# Designing a Nanobody Against Cytotoxin

Target, Cytotoxin: MKIYYSQLFKEKVNKLPPDVKKILKKKLELLLQNPYHPSLRTKKIQGTKDIFETSITMGIRLTWQYKEDGIILRNIGEHDKTLKNP

Starting nanobody, numbered sequentially along the chain: QVQLQESGGGLVQAGGSLRLTCALSERISRIIELGWFRQPPGKEREFVASLYVSSDVKHYTDSVKGRFTISRDNAENTLYLQMNSLKTEDTAVYYCAAEDGYYGNPPSGQYYWGQGTQVTVSS

Computed backbone of the complex, before any changes:
Amino acid sequence: MKIYYSQLFKEKVNKLPPDVKKILKKKLELLLQNPYHPSLRTKKIQGTKDIFETSITMGIRLTWQYKEDGIILRNIGEHDKTLKNP
Amino acid sequence: QVQLQESGGGLVQAGGSLRLTCALSERISRIIELGWFRQPPGKEREFVASLYVSSDVKHYTDSVKGRFTISRDNAENTLYLQMNSLKTEDTAVYYCAAEDGYYGNPPSGQYYWGQGTQVTVSS
Repeated sequence: MKIYYSQLFKEKVNKLPPDVKKILKKKLELLLQNPYHPSLRTKKIQGTKDIFETSITMGIRLTWQYKEDGIILRNIGEHDKTLKNP
Repeated sequence: QVQLQESGGGLVQAGGSLRLTCALSERISRIIELGWFRQPPGKEREFVASLYVSSDVKHYTDSVKGRFTISRDNAENTLYLQMNSLKTEDTAVYYCAAEDGYYGNPPSGQYYWGQGTQVTVSS
């Protein structure tokens, strides 16, 4: 399964604190194994067709979509800002 | 492992203030992130605020920014939510939550939850 990265995701992930980056790495490993793992709290974003949100921390969200051969990581950051621009 | 107990809820008029308290059974230094969630009547539990313990970085949902303040007292093992300028839409059961150390407590990814405290804001 391949992971693709949006330009927005790349820019936002670089600004995350190192501790949050470590959590992100672990959560991404879980996401690839089972996107419905309870700790991820994955939900489909209403008003979109195939965009999902996943909890990285209590206040940090990841948005992503399935692709033919993997997933694309779309946006990451503060809860409300990320969900307004999934 | 971590036990949490909320207090400070109650009935308050719109525009009023309340301070919620969450007592933890573990030292805050063992916790990676603390937070507050709420469940409005007939709705799912939703994010309110969080505090990253190591850096004291705080995040808030937009509807509470400028009105609510999350804080902690490490010596008292206590998390707070100061709620000012309360609105009727803030009516909910409020839950404190903790995610213990990723690095010291392997891969639960689990939040520990309190039992909740009712906040009711009347018009």

All structures and binding changes here are computed predictions, not experimental observations.

## Round 1: Ser54→Lys

The binder's Ser54, in CDR2, has no steady contact with the target. Would Ser54→Lys be predicted to bind better or worse than the starting design?

Result: Neither; about the same. Lysine finds no partner either, so its charge probably goes unused. The starting design remains the current lead.

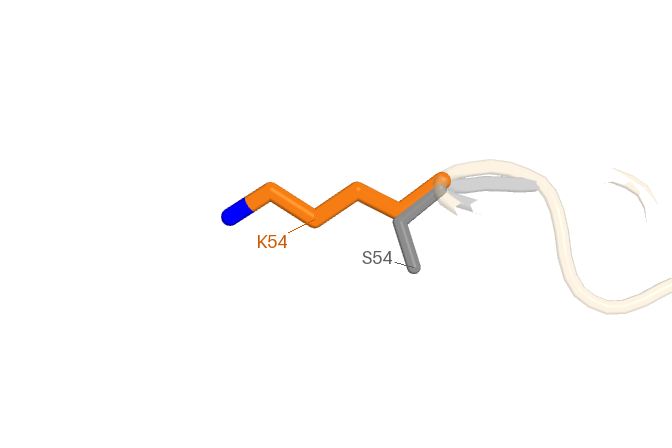
Ser54→Lys, with the old binder laid onto the new pose and no target residue near enough to draw; close-ups show old side chains gray, new ones orange and target residues blue. Each close-up shows one of several predicted models, with close polar atoms joined by dashes; the description keeps to bonds found in a majority of the models.

## Round 2: Tyr102→Glu and Ser108→Tyr

Neither CDR3 position holds steadily to the target. What is the predicted verdict on Tyr102→Glu with Ser108→Tyr?

Result: Neutral, so neither is kept. Glu102 stays unengaged, while Tyr108 rests against the target's Leu30 and His37. Added contact need not bring a net gain.

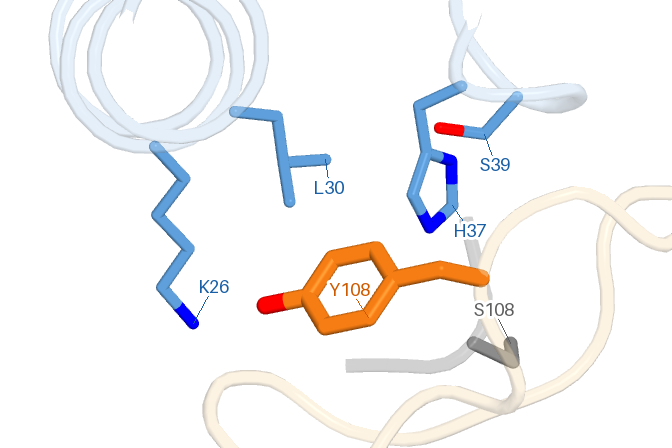
Ser108→Tyr with target Lys26, Leu30, His37 and Ser39.

## Round 3: Tyr52→Leu and Ser108→Gly

Tyr52 in CDR2 leans on the target's helical Ile23, while Ser108 is unengaged. What is the expected binding consequence of Tyr52→Leu with Ser108→Gly?

Result: Improvement, and both enter the current lead. Leu52 grazes the target's Asp19, Val20, Ile23 and Thr57, and Gly108 brushes its His37 and Ser39. Smaller residues may let the surfaces settle together, though neither mutation can take the credit alone.

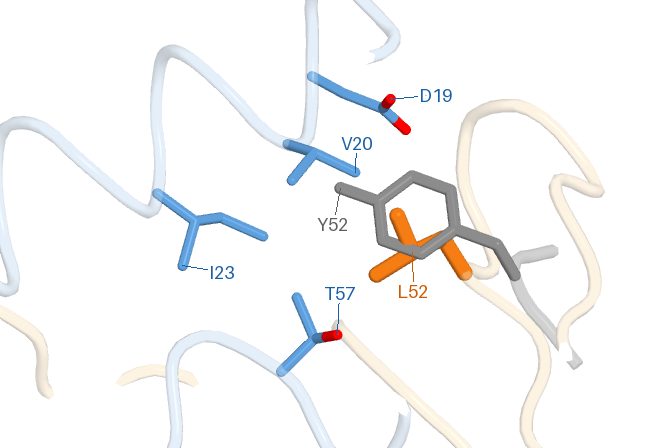
Tyr52→Leu with target Asp19, Val20, Ile23 and Thr57.

## Round 4: Glu33→Met

Glu33 in CDR1 lies against the target's Thr57 and Met58 and hydrogen-bonds to the Met58 backbone. Is the modelled effect of Glu33→Met on affinity enhancing, neutral or detrimental?

Result: Neutral, and Glu33 stays. Methionine keeps the packing without the hydrogen bond. The binder's Leu52 and Ser55 gain contact with target Thr57 and Asp19 respectively, while its Asp62 loses a salt bridge to Lys84. These changes may cancel.

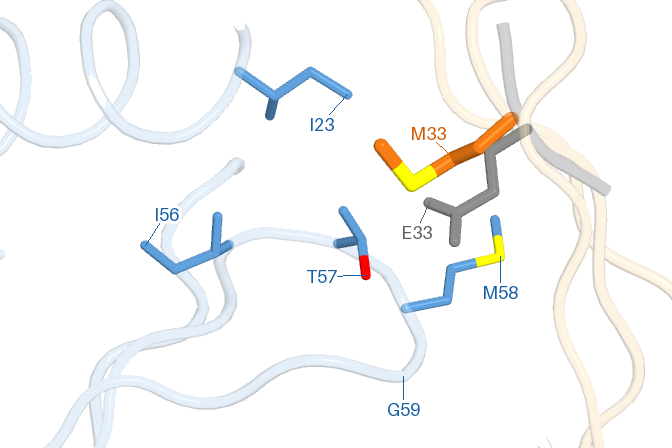
Glu33→Met with target Ile23, Ile56, Thr57, Met58 and Gly59.

## Round 5: Tyr111→Trp

Tyr111 in CDR3 sits against Arg41 and Met58, both in target loops. Should we expect Tyr111→Trp to bind better or worse than the current lead?

Result: Worse, so tyrosine stays. Tryptophan keeps both partners and reaches the target's Ser55, while the binder's Ser50 gains a hydrogen bond to the target's Gly59 backbone. These added contacts do not explain the decline.

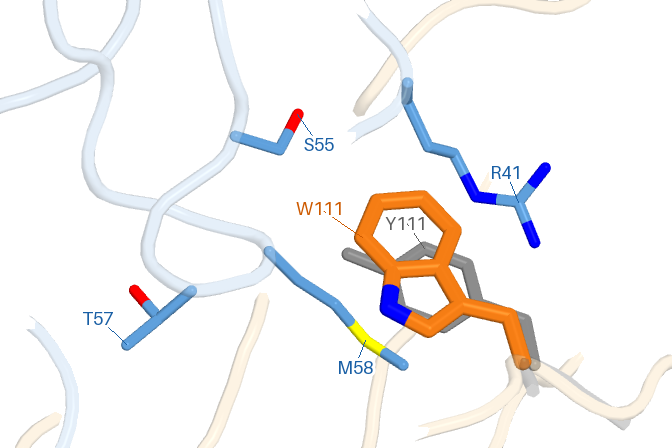
Tyr111→Trp with target Arg41, Ser55, Thr57 and Met58.

## Round 6: Gly35→Ala and Leu52→Met

Gly35 in CDR1 just reaches the target's Met58, and Leu52 lightly touches its Asp19, Val20, Ile23 and Thr57. What verdict is predicted for Gly35→Ala with Leu52→Met?

Result: Strongly detrimental, and both are dropped. Ala35 presses on Met58, Met52 settles against Thr57, and the binder's Glu33 gains a hydrogen bond to the target's Gly59 backbone. The new methyl may crowd Met58, or methionine may fit less well than leucine.

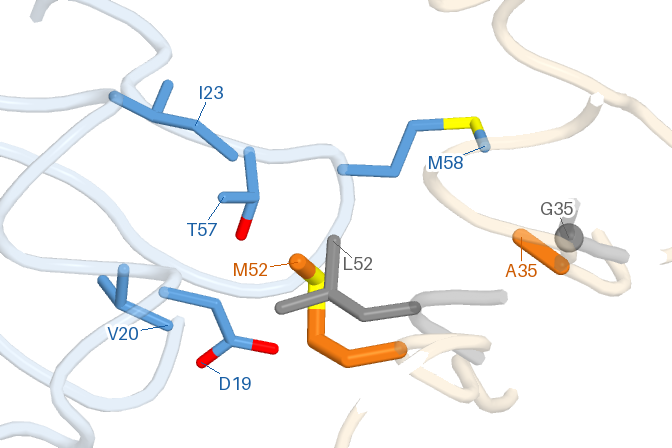
Leu52→Met and Gly35→Ala with target Asp19, Val20, Ile23, Thr57 and Met58.

## Round 7: Tyr103→Phe

Tyr103 in CDR3 only skims the target's helical Lys26. What verdict describes the predicted binding consequence of Tyr103→Phe?

Result: Improvement, and Phe103 joins the current lead. The ring now nestles against the target's Lys26, Lys27 and Ser39, and the binder's Glu99 forms a salt bridge with target Arg41. Without its hydroxyl, the ring probably sits more comfortably along the nonpolar stems of the lysines.

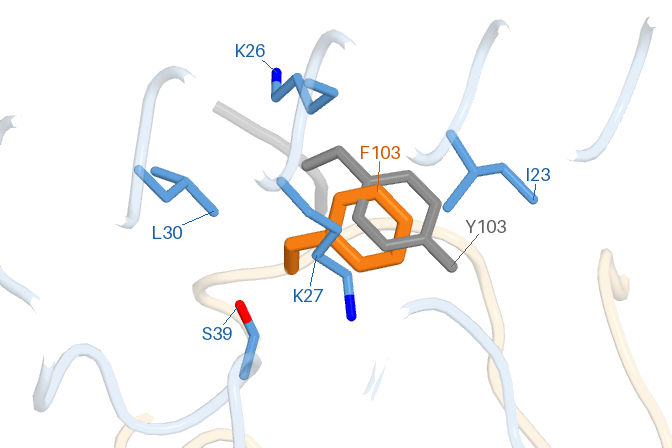
Tyr103→Phe with target Ile23, Lys26, Lys27, Leu30 and Ser39.

## Round 8: Leu34→Ile and Leu52→Ile

Leu34 in CDR1 brushes the target's Met58, and Leu52 has its light contacts around Ile23. How should we classify the computed effect of Leu34→Ile with Leu52→Ile on affinity?

Result: Detrimental, so both leucines stay. Ile34 still brushes Met58, and Ile52 leans on Thr57. The binder's Phe47, Asp62 and Ala97 lose contact with target His79, Lys84 and Met58 respectively. Branching nearer the backbone may shift the whole fit.

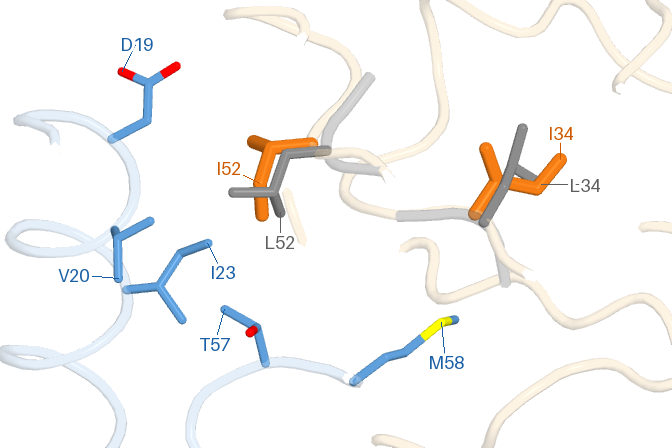
Leu52→Ile and Leu34→Ile with target Asp19, Val20, Ile23, Thr57 and Met58.

## Round 9: Leu52→Phe and Gly104→Asp

Leu52 lies lightly between the target's Ile23 helix and Thr57, while Gly104 in CDR3 grazes its His37. Is Leu52→Phe with Gly104→Asp predicted to bind better or worse?

Result: Far worse, and neither is kept. Phe52 presses against target Asp19, Ile23 and Thr57, and Asp104 skims Leu30. The binder's Ser55 loses its hydrogen bond to Asp19. The ring may be too bulky, although a charge beside a leucine could also cost.

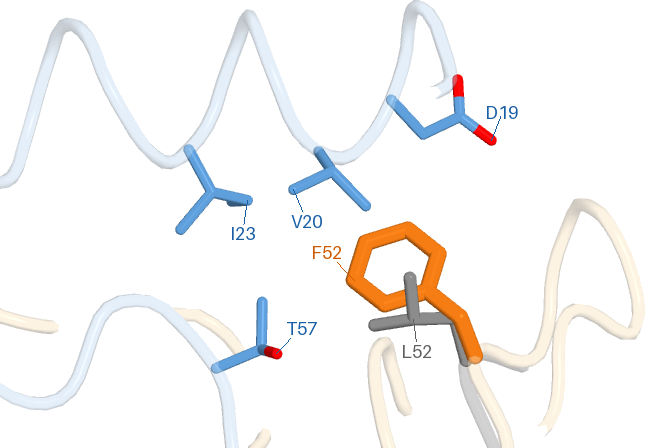
Leu52→Phe with target Asp19, Val20, Ile23 and Thr57.

## Round 10: Ser55→Phe and Tyr111→Lys

The binder's Ser55, in CDR2, hydrogen-bonds to target Asp19, and Tyr111 rests on Arg41 and Met58. What is the modelled verdict on Ser55→Phe with Tyr111→Lys?

Result: Strongly detrimental, and both are discarded. The variant cannot be placed reliably, so its contacts are unknown. Phenylalanine cannot supply serine's hydrogen bond, and lysine would bring positive charge near Arg41; either might matter.

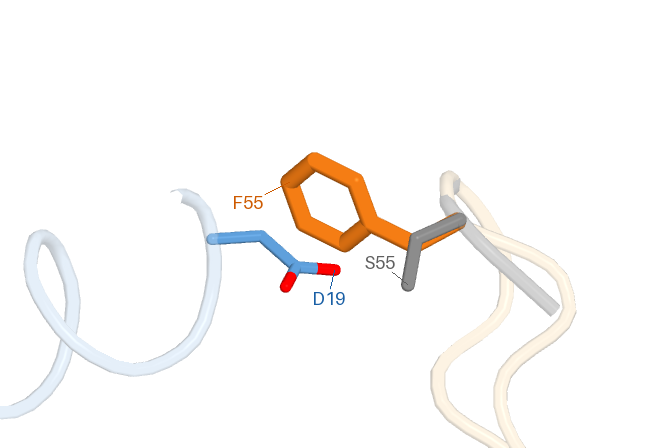
Ser55→Phe near target Asp19, with the variant laid onto the earlier design's pose.

## Round 11: Leu34→Trp and Gly104→Ile

Leu34 and Gly104 make only glancing contact with the target's Met58 and His37 respectively. What is predicted for binding after Leu34→Trp with Gly104→Ile?

Result: Decline, so the current lead stands. Trp34 gets no firmer hold on Met58, and Ile104 has no steady partner. The binder's Glu99 switches its salt bridge from target Arg41 to Lys27. The added bulk may disturb the binder's own shape.

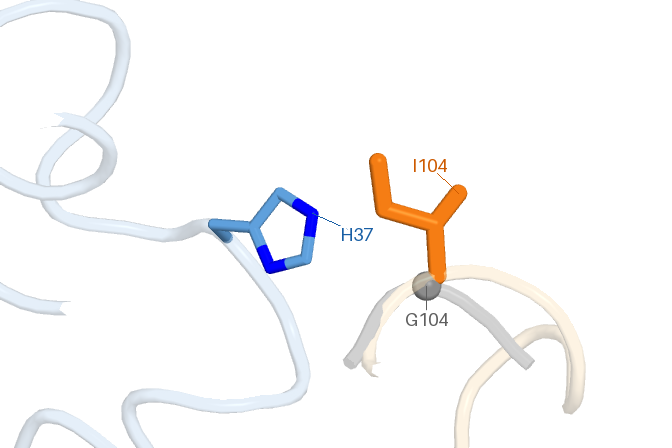
Gly104→Ile with target His37.

## Round 12: Ile32→Leu and Lys58→Thr

Neither Ile32 in CDR1 nor Lys58 in CDR2 steadily touches the target. Would Ile32→Leu with Lys58→Thr be expected to enhance affinity, leave it alone or reduce it?

Result: Neutral, and the pair is set aside. Leu32 reaches target Ile23 and Thr58 stays unengaged, while the binder's Ala97 loses contact with target Met58. One hydrophobic contact may simply offset the other.

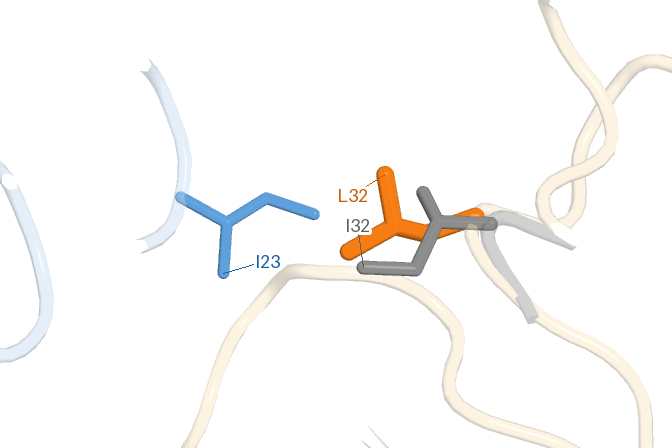
Ile32→Leu with target Ile23.

## Round 13: Ser55→Tyr and Ala98→Phe

The binder's Ser55 hydrogen-bonds to target Asp19, and Ala98 in CDR3 lies just within reach of Met58. Should Ser55→Tyr with Ala98→Phe bind better or worse in the prediction?

Result: Far worse, and both are dropped. Tyr55 lies against the target's Pro18 and Asp19 without the hydrogen bond, and Phe98 only grazes Met58. The binder's Phe103 leaves target Lys26 and Lys27. New polar contacts from CDR3 to Lys27 and Ser39 apparently cannot compensate.

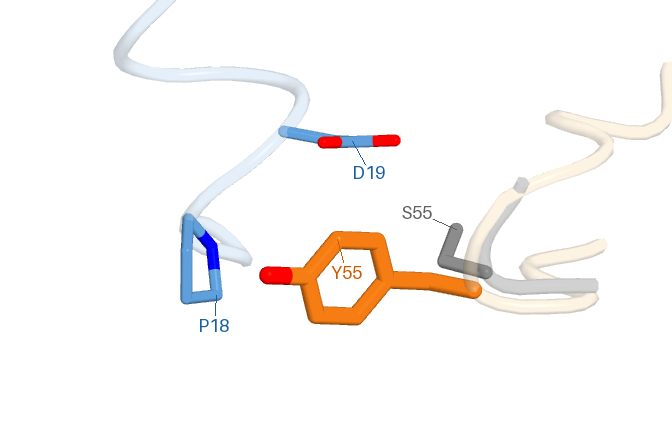
Ser55→Tyr with target Pro18 and Asp19.

## Round 14: Leu34→Ser and Leu52→Ile

Leu34 skims the target's Met58, and Leu52 its Asp19, Val20, Ile23 and Thr57. What is the computed verdict on Leu34→Ser with Leu52→Ile?

Result: Strongly detrimental, so neither is carried forward. Both keep those light contacts, but Phe103 leaves the target's lysines and Glu99 loses its bridge to Arg41. Position 34 usually faces a nanobody's core, so serine may weaken the support beneath the loops, though Ile52 could share the blame.

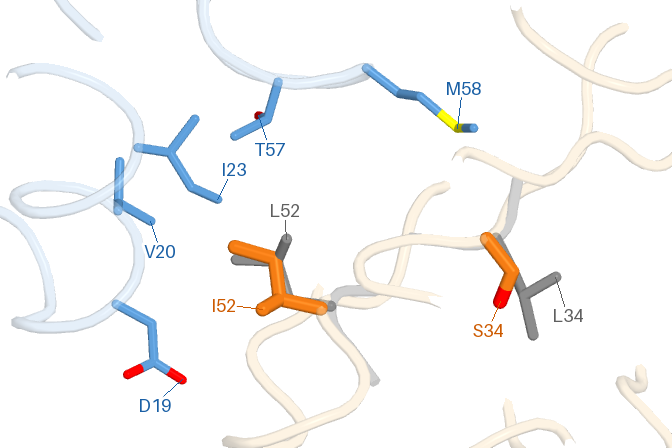
Leu52→Ile and Leu34→Ser with target Asp19, Val20, Ile23, Thr57 and Met58.

## Round 15: Ser55→Thr

The binder's Ser55 offers its hydroxyl to the target's helical Asp19. Which word captures the expected binding consequence of Ser55→Thr?

Result: Decline, and a large one, so serine stays. Threonine keeps the hydrogen bond and adds packing against Asp19, while the backbone of the binder's Gly109 loses a hydrogen bond to target Arg41. The contacts hardly explain so large a drop; perhaps even an extra methyl strains this part of CDR2.

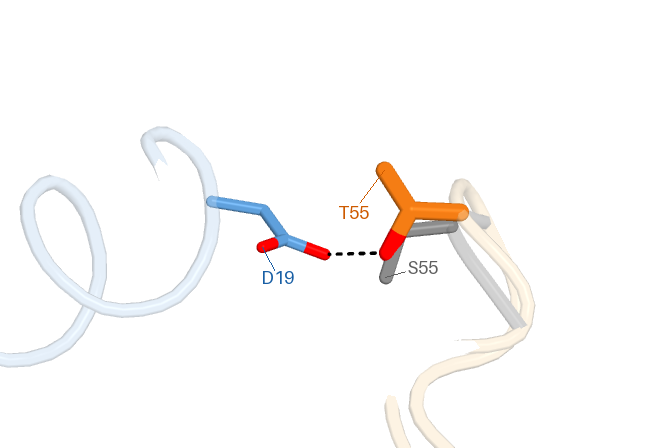
Ser55→Thr with target Asp19.

## Round 16: Ala98→Met

Ala98 has only faint contact with the target's Met58. Is Ala98→Met predicted to be enhancing, neutral or detrimental for affinity?

Result: Detrimental, and alanine stays. The new methionine gains no firmer contact. The binder's Ala97 leaves target Met58, and its Glu99 and Gly109 lose their links to Arg41. As with phenylalanine here, a larger side chain may displace CDR3.

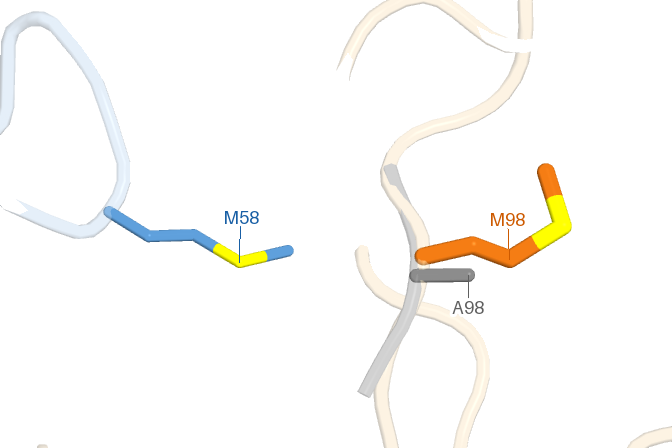
Ala98→Met with target Met58.

## Round 17: Ile32→Leu and Val57→Arg

Ile32 has no steady partner, and Val57 in CDR2 rests on Pro17 in a target loop. Would Ile32→Leu with Val57→Arg be expected to bind better or worse?

Result: Better, and both enter the current lead. Arg57 keeps the Pro17 contact and forms a salt bridge with target Asp19. Leu32 meets Ile23, and Leu52 closes on Ile23 and Thr57. Glu99 trades target Arg41 for Lys27, and Gly109 also lets go of Arg41. Since Leu32 appeared in a neutral pair in round 12, the arginine is the likelier contributor, but it is not tested alone.

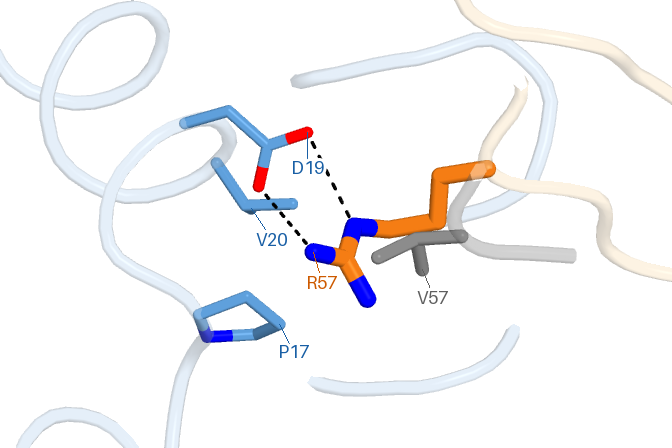
Val57→Arg with target Pro17, Asp19 and Val20.

## Round 18: Gly104→Asn

In the current lead, Gly104 has no steady target contact. What is the predicted verdict on Gly104→Asn?

Result: Neutral, so glycine remains. Asn104 grazes target Leu30, the Phe103 backbone gains a hydrogen bond to His37, and Tyr111 loses contact with Ser39. These small changes at the interface's edge probably balance.

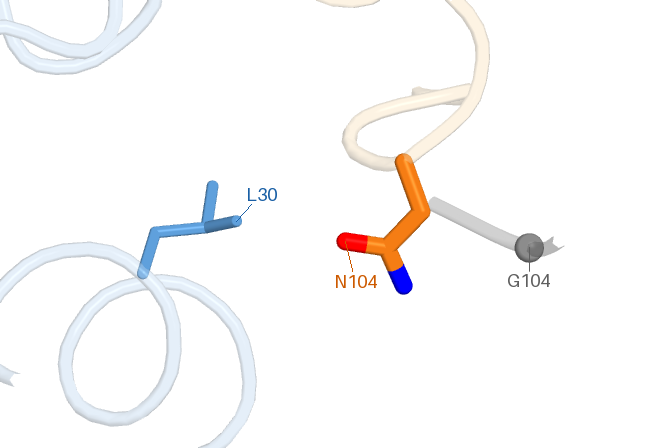
Gly104→Asn with target Leu30, the old binder laid onto the new pose.

## Round 19: Gly35→Ser

Gly35 lies in light contact with the target's Met58. What is the modelled binding consequence of Gly35→Ser?

Result: Decline, a steep one, and glycine stays. No reliable pose emerges, so there are no contacts to read. Together with the alanine pair in round 6, this suggests that Met58 needs the space glycine leaves open.

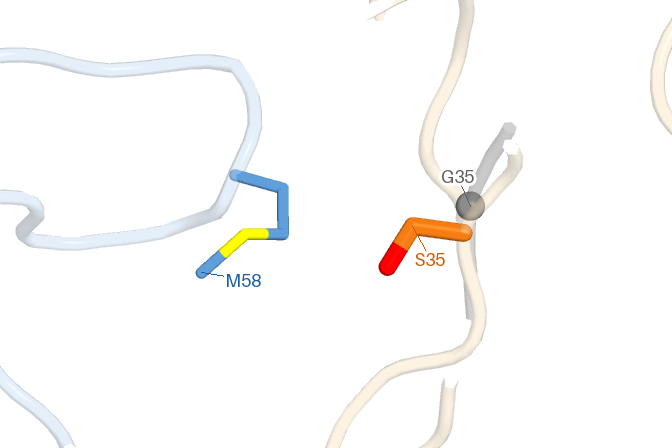
Gly35→Ser with target Met58.

## What this target wants from a binder

The best design is the lead from round 17, carrying Ile32→Leu, Tyr52→Leu, Val57→Arg, Tyr103→Phe and Ser108→Gly. It is predicted to bind far better than the start, with a confidently modelled interface.

Final sequence: QVQLQESGGGLVQAGGSLRLTCALSERISRILELGWFRQPPGKEREFVASLLVSSDRKHYTDSVKGRFTISRDNAENTLYLQMNSLKTEDTAVYYCAAEDGYFGNPPGGQYYWGQGTQVTVSS

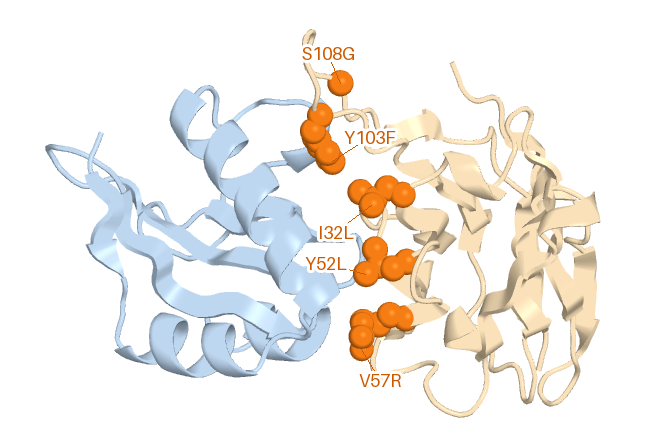
The final complex, with the target pale blue, the binder pale orange and side chains that differ from the start as orange spheres.

The predictions favor a binder that surrounds the target's Met58, here with Glu33, Phe37, Phe47, Ser50, Ala97 and Tyr111, while Gly35 leaves room. Along the target's helix, they favor leucines at binder positions 32 and 52 against Ile23, and phenylalanine at 103 against Lys26, Lys27 and Leu30.

Polar partners complete the modelled interface. Target Asp19 takes a hydrogen bond from the binder's small Ser55 and a salt bridge from its Arg57, and target Lys27 pairs with Glu99. The framework's Thr61 and Lys65, never varied here, meet target Asp80 and Glu78.

The predictions argue against any side chain at binder position 35, enlarging Ser55 or Ala98, and replacing Tyr111 with tryptophan. Swapping out Leu34 or Leu52 also fares poorly, although always in paired mutations. Above all, they favor side chains that fit the available space, since extra bulk often adds contacts while lowering predicted affinity.